# Side-chain swaps in a minibinder against a Caldisphaera phosphatase-domain protein

The starting design is a 78-residue minibinder that lays its first helix and a three-stranded sheet against a tyrosine-specific protein phosphatase domain-containing protein from Caldisphaera. All structures and outcomes described here are model predictions, not experimental results.

Target sequence, possibly a single domain: MAGLPKEIISNLYAGPGCIDLEKFNINADLIITLDPSCVVRGNNNRIVLPIEDFDVEPIINIGKAVEIIENNLKKGKKIYVHCHAGCGRTGTVIVSYLILYKDMQLNYALDLFYSKRGCGPDSMPQELFLESLYKLKRKVGSNNLVVKALLKSETLDDFLSNLR

Starting binder: SLEEYLRRLREKSRPGFREAIAEGKIFKVKKVEVENEEEMLRELEKALEEGKREGKFVAVEVSRFKDGRYRLTIFILE

The predicted pose of the binder on its target:
């Protein structure tokens, strides 16, 4: 088993795909699927935002995911975010959310995710993306401007152009 | 062995990557997908040699997929 689902912050859960969420007593109001090849079983509402394995592309799906997370957490909804293992791609989305909407320092957000999951983002594109996301937020001082940049980006290179 | 050579080549392609990120350097990123190991090795060596010839820092991450394809993500620092 690829490890147990974990609550990262209140109402925001992360874990593997290919599981039955009811067997873990998680009554998620929304499932965000980053890897549609590894279905989470149940009758929960779900949104599919595929992200390439070992990568961050398409970047727009990270932008969509963090907006959906914020909109639903504000309503008190429980969210389960997953990919295959719930580590790289899932960690990238959740750390992005923590930076943008919880104003966390990058290393603190990474440590929080690792402390809950025992794994996290570790591919070179994921490392570069998260560092660049944090730098862009500090540069422009607005999560809304950073999210707009995410939503306009397909490739990692597209997103990096905002720092050039 | 070939596997040891590939491992050393991959390790050689990453040194200084995290340091460059910490210094605020901005990379150009490109991707190459190939069908097999021989093509992957050629593209990896090509990227590293082009960087050396041009005096540019290059880092490469190689991802292998279950269907036998490879993806090279090439990070180039001007």
């Amino acid at each position: 088993m690829a490890g147990l689902p974990k609550e990262i912050i209140s109402n925001l859960y992360a874990g593997p795909g290919c599981i039955d969420l009811e067997k873990f007593n998680i009554n998620a109001d929304l499932i965000i699927t980053l890897d549609p090849s590894c279905v989470v079983r149940g009758n929960n509402n779900r949104i599919v935002l595929p992200i390439e394995d070992f990568d961050v592309e398409p970047i727009i799906n990270i932008g969509k995911a963090v907006e959906i997370i914020e909109n639903n957490l504000k309503k008190g909804k429980k969210i389960y975010v997953h990919c295959h293992a719930g580590c790289g791609r899932t960690g990238t989305v959740i750390v992005s959310y923590l930076i943008l909407y919880k104003d966390m320092q990058l290393n603190y957000a990474l440590d929080l995710f690792y402390s809950k999951r025992g794994c996290g983002p570790d591919s070179m594109p994921q490392e570069l993306f998260l560092e660049s996301l944090y730098k862009l937020k500090r540069k422009v001082g607005s999560n809304n401007l950073v999210v707009k940049a995410l939503l306009k980006s397909e490739t990692l290179d597209d997103f990096l152009s905002n720092l050039r | 062995s070939l596997e040891e050579y590939l491992r050393r080549l991959r390790e050689k392609s990453r040194p200084g990557f995290r340091e460059a990120i910490a210094e605020g350097k901005i990379f150009k990123v490109k991707k190459v997908e190939v069908e097999n190991e021989e093509e992957m090795l050629r593209e990896l060596e090509k990227a590293l040699e082009e960087g050396k010839r041009e005096g540019k820092f290059v880092a490469v991450e190689v991802s292998r997929f279950k269907d036998g394809r490879y993806r090279l993500t090439i990070f180039i620092l001007e």

The binder's helix 1 and sheet cover a hydrophobic patch formed by target Met124, Pro125 and Leu128. Strand 1 makes backbone hydrogen bonds to target Asp157 and Arg164, while binder Lys31 and Arg71 face an acidic target loop spanning Glu52 to Glu57.

Each design is compared with the reference, the best design so far, initially the starting binder. Swaps are always in the binder, and carry forward only when a design becomes the reference.

## 1. Ser63Met and Phe75Ile

Ser63, on strand 2, touches target Phe54; Phe75, on strand 3, covers target Met124, Pro125 and Leu128. The pair is predicted to be tolerated, without gain, and the reference stands. Met63 still meets Phe54, and Ile75 gives up Pro125 but keeps its other partners, suggesting that a smaller hydrophobic residue can serve here.

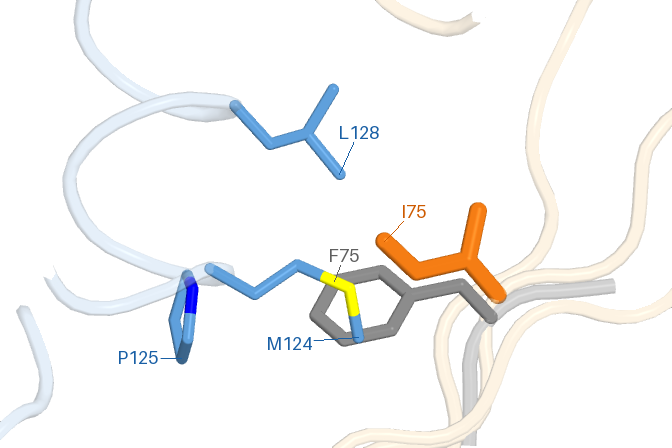
Phe75Ile beside target Met124, Pro125 and Leu128, with the old side chain gray, the new one orange and target residues blue. In every panel, a dashed line is a polar contact in that particular model; the text follows the consensus of the predictions, so the two can differ.

## 2. Phe27Arg and Lys31Phe

On strand 1, Phe27 rests on target Leu128, and Lys31 forms salt bridges with target Glu52, Asp55 and Glu57. The calculation disfavors this design. No reliable pose emerges. Placing charge against a leucine and removing it from the acidic loop could each be responsible.

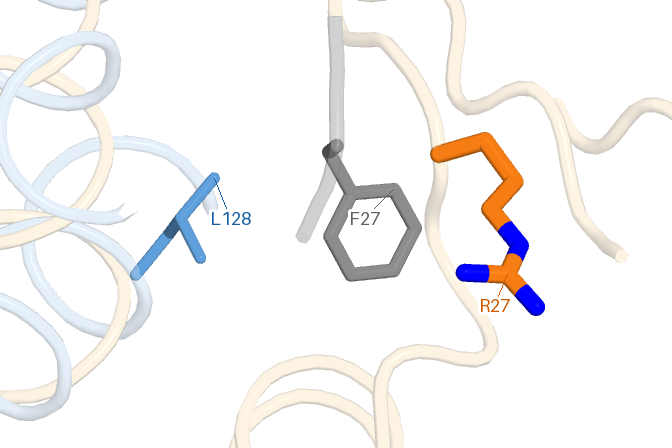
Phe27Arg near target Leu128, with the variant laid onto the earlier design's pose.

## 3. Phe57Lys and Ser63Val

Both lie on strand 2, where binder Phe57 has no lasting target contact and Ser63 touches target Phe54. The design is favored by the calculation and becomes the reference. Lys57 makes no stable contact either, while Val63 keeps Phe54. Valine suits both a strand and an aromatic neighbor, but neither swap can be credited alone.

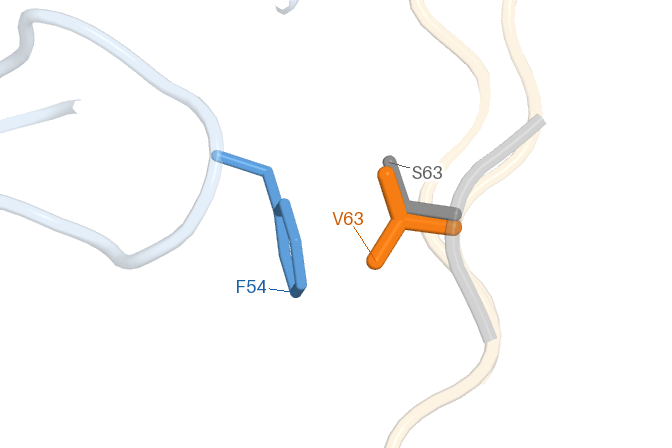
Ser63Val beside target Phe54.

## 4. Ile21Lys, Ile26Gln, Phe27Asn and Arg71Tyr

Ile21, in helix 1, contacts target Leu128 and Glu131; on strand 1, Ile26 meets target Arg164 and Phe27 meets Leu128. Arg71, on strand 3, pairs with target Glu52 and Asp55 and hydrogen-bonds to their loop's backbone. The combination is predicted to be severely damaging. The model cannot place this binder with confidence, plausibly because hydrophobic packing and charge pairing are removed together.

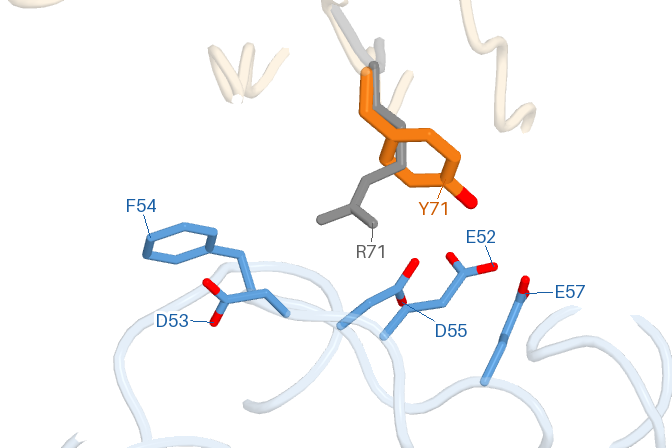
Arg71Tyr near target Glu52, Asp53, Phe54, Asp55 and Glu57, with the variant laid onto the earlier design's pose.

## 5. Glu61Gln

Glu61, on strand 2, lies against target Ser123 and Met124 and hydrogen-bonds to the Met124 backbone. The swap is predicted to be advantageous, giving a new reference. Gln61 keeps that bond, adds one to the backbone of target Phe54, and packs against Met124 and Pro125. Its amide can donate as well as accept hydrogen bonds, and losing a negative charge near the acidic loop probably helps.

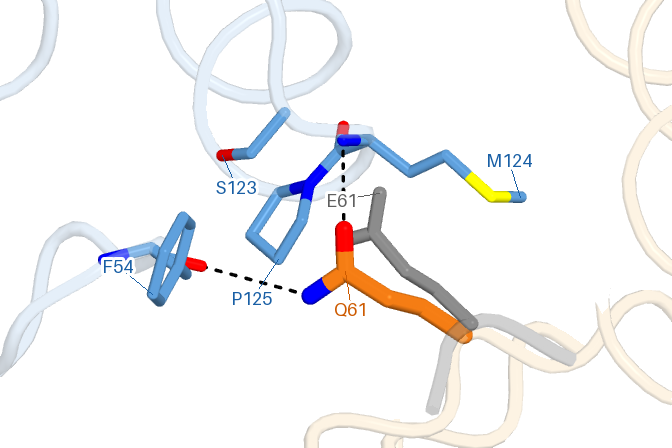
Glu61Gln among target Phe54, Ser123, Met124 and Pro125.

## 6. Ile21Lys

Ile21 packs from helix 1 onto target Leu128 and Glu131. On its own, this swap is disfavored by the calculation. Lys21 gains salt bridges to target Glu127 and Glu131, but binder Phe27 loses Leu128 and binder Ile26 shifts from Arg164 to Leu128. The new ion pairs apparently fail to repay the disturbed packing.

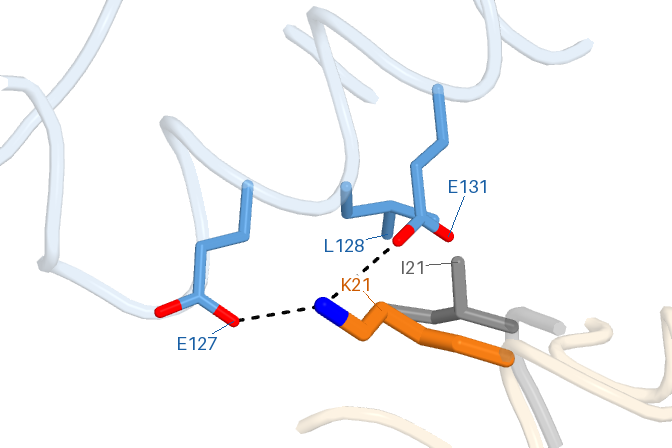
Ile21Lys beside target Glu127, Leu128 and Glu131.

## 7. Lys28Ser and Arg71Gln

Lys28, on strand 1, now only grazes target Asp157 and Arg164, whereas Arg71 forms salt bridges with target Glu52 and Asp55 and bonds to the Asp53 backbone. The calculation strongly disfavors the pair. Ser28 is as peripheral as the lysine, and Gln71 merely brushes Glu52 and Asp55. The lost arginine interactions are the likelier cause, though the swaps are not separated.

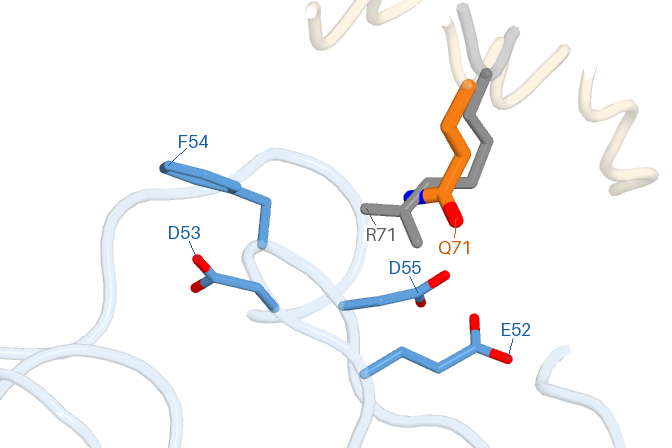
Arg71Gln near target Glu52, Asp53, Phe54 and Asp55.

## 8. Phe27Asp and Thr73Asn

Phe27 contacts target Leu128 and makes a backbone hydrogen bond to target Arg164; Thr73, on strand 3, touches target Pro125. These swaps are predicted to be damaging. Asn73 retains Pro125, but Asp27 loses both interactions, and binder Val29 leaves target Leu156. A short, charged side chain probably cannot replace the ring against Leu128.

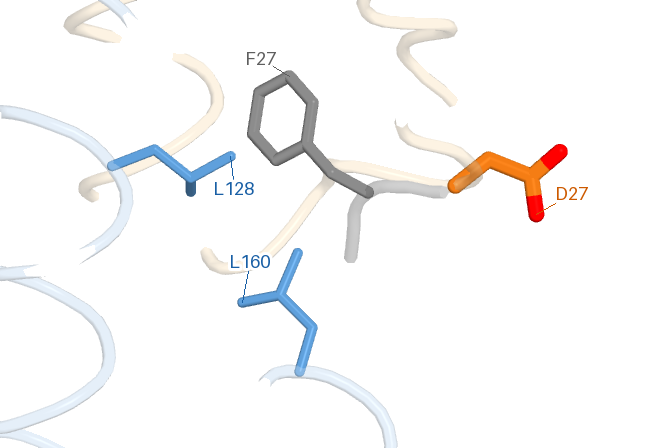
Phe27Asp near target Leu128 and Leu160.

## 9. Arg71Trp and Phe75Leu

On strand 3, Arg71 engages the target's acidic loop and Phe75 covers its hydrophobic patch. Heavy damage is predicted, and the binder has no dependable pose. Since isoleucine was tolerated at position 75 in design 1, suspicion falls mainly on the tryptophan, which cannot form salt bridges.

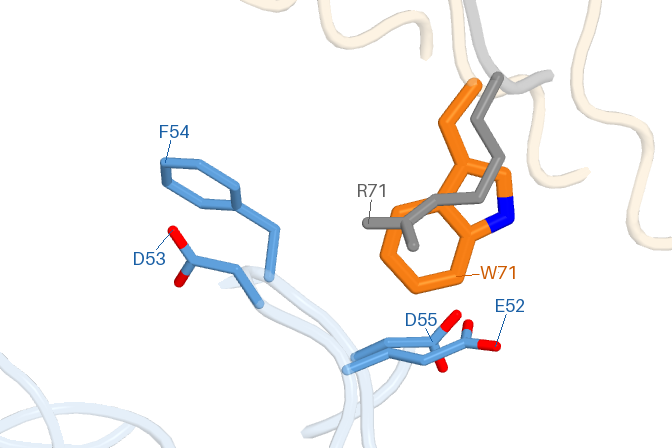
Arg71Trp near target Glu52, Asp53, Phe54 and Asp55, with the variant laid onto the earlier design's pose.

## 10. Arg71His

Arg71, the partner of target Glu52, Asp53 and Asp55, is here swapped alone. The calculation disfavors the change. His71 retains only a glancing contact with Glu52. Histidine is shorter and mostly uncharged, so this loop appears to need arginine's reach and charge, consistent with the tyrosine, glutamine and tryptophan designs.

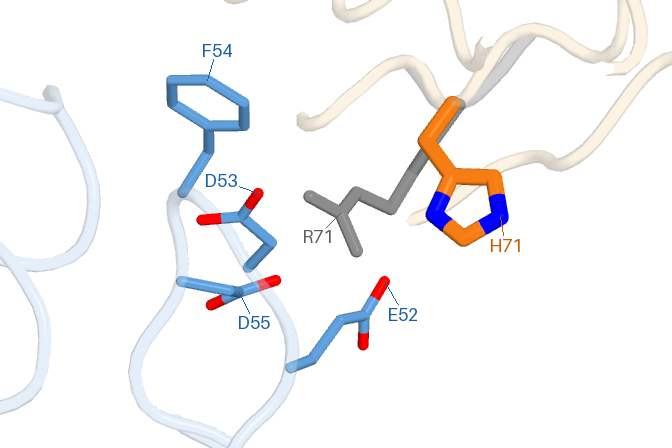
Arg71His near target Glu52, Asp53, Phe54 and Asp55.

## 11. Gly24Thr

Gly24, in the loop after helix 1, makes only marginal contact with target Lys135. Threonine is predicted to be damaging. The local contact stays marginal, but binder Arg14 loses target Asp122, Met124 and Glu127, while binder Arg18 gains a hydrogen bond to target Asn107. The turn may need glycine's backbone freedom to position the helix.

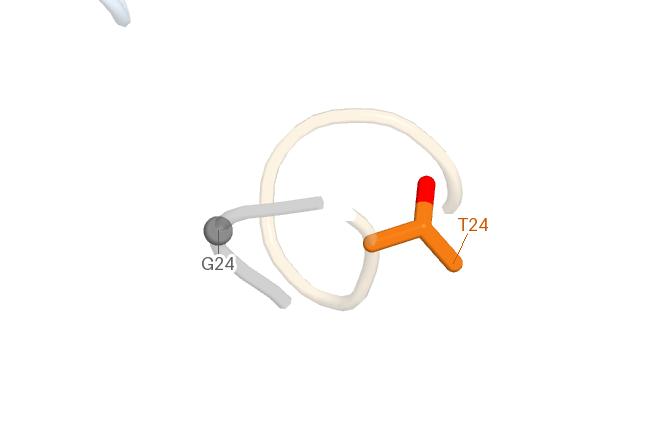
Gly24Thr, with the old binder laid onto the new pose and no target residue close enough to draw.

## 12. Lys28Arg and Leu77Ala

Lys28 skims target Asp157 and Arg164; Leu77, on strand 3, has no persistent target contact. This design is favored by the calculation and replaces the reference. Arg28 packs against Arg164 despite their like charges, Ala77 remains out of contact, and binder Phe17 gains target Leu128. Arginines can stack their flat ends, which may contribute, but neither swap is isolated.

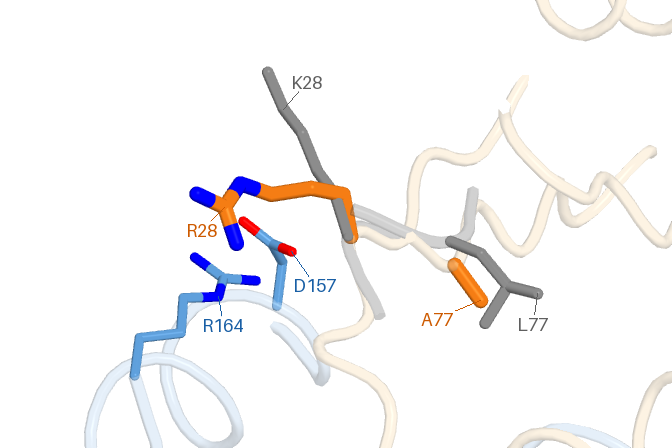
Lys28Arg and Leu77Ala, shown with target Asp157 and Arg164.

## 13. Leu41Arg

Leu41 sits in helix 2, without steady contact with the target. The calculation favors arginine, which is carried into the reference. Arg41 is likewise out of contact, so the interface does not explain the gain.

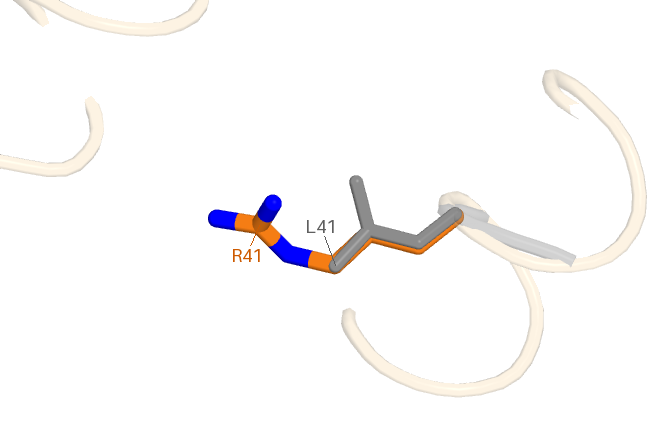
Leu41Arg, with no target residue close enough to draw.

## 14. Ile26Leu

Ile26, on strand 1, leans on target Arg164. Leucine is predicted to be tolerated, leaving the reference unchanged. It makes the same contact, suggesting that branching matters little at this size.

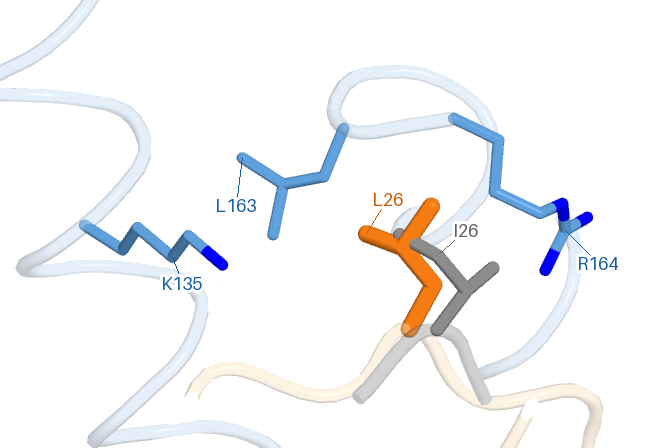
Ile26Leu near target Lys135, Leu163 and Arg164.

## 15. Ile26Trp

The same isoleucine, resting against target Arg164, is swapped for a large aromatic residue. The result is disfavored by the calculation. Trp26 keeps Arg164 and also reaches target Leu163, so lost contact is not the explanation; its bulk may fit this edge poorly.

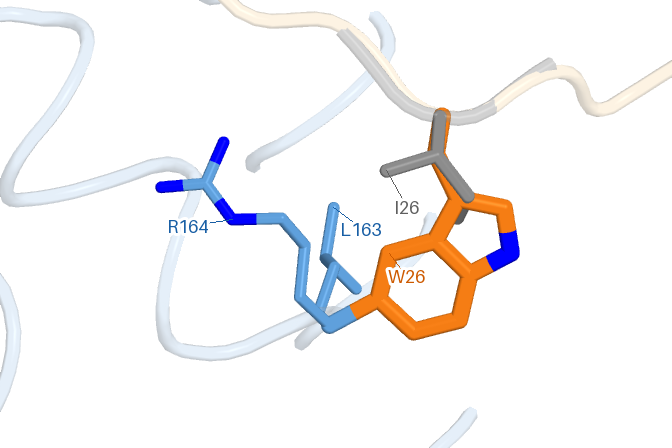
Ile26Trp beside target Leu163 and Arg164.

## 16. Gly16Ile, Phe17Met, Ala22Lys and Leu44Val

Phe17, in helix 1, contacts target Met124, Glu127 and Leu128. Gly16 and Ala22 in that helix, and Leu44 in helix 2, have no regular target partners. Together the swaps are predicted to be advantageous, and they enter the reference. Met17 keeps Met124 and Glu127 but drops Leu128, and the other swapped positions stay out of contact. Binder Ser13 gains target Met124, and binder Val29 gains target Leu160. Replacing glycine may steady the helix, though no single swap can claim the benefit.

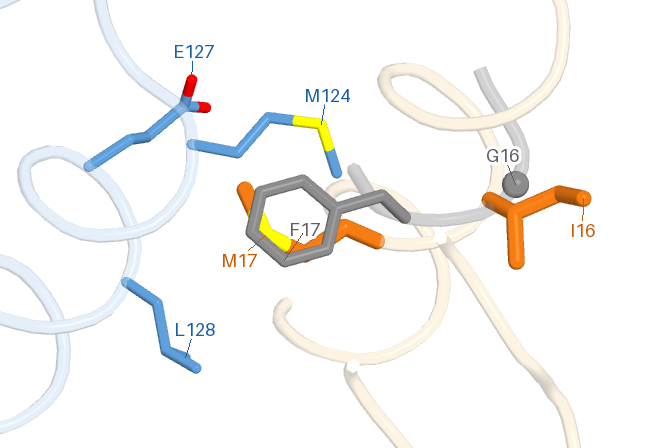
Phe17Met and Gly16Ile, shown with target Met124, Glu127 and Leu128.

## The best design and what the target favors

Design 16 is the best overall, strongly favored over the start and with a confidently predicted interface. It carries Gly16Ile, Phe17Met, Ala22Lys, Lys28Arg, Leu41Arg, Leu44Val, Phe57Lys, Glu61Gln, Ser63Val and Leu77Ala.

Final binder: SLEEYLRRLREKSRPIMREAIKEGKIFRVKKVEVENEEEMRREVEKALEEGKREGKKVAVQVVRFKDGRYRLTIFIAE

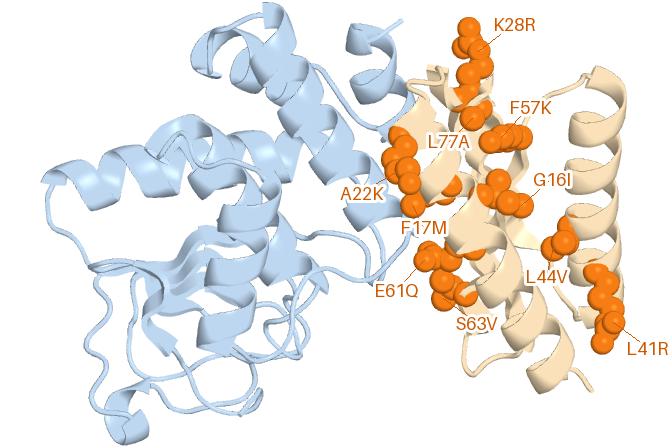
The whole final complex, with the target pale blue, the binder pale orange and side chains that differ from the start as orange spheres.

The predictions favor hydrophobic cover for target Met124, Pro125 and Leu128, supplied by binder Met17, Ile21, Phe27 and Phe75. At the acidic loop they favor long, positive side chains: Arg71 above all, and probably Lys31. Neutral Gln61 links the backbones of target Phe54 and Met124, with Val63 packing on Phe54.

Along strand 1, the favored designs keep backbone bonds from binder Phe27 and Val29 to target Arg164 and Asp157, with a medium aliphatic residue at position 26. In helix 1, binder Arg14 and Arg18 pair with target Glu127.

The predictions argue against replacing binder Arg71, putting threonine in place of Gly24, enlarging position 26 to tryptophan, or introducing charge at position 21 and probably 27, even where a new salt bridge is available.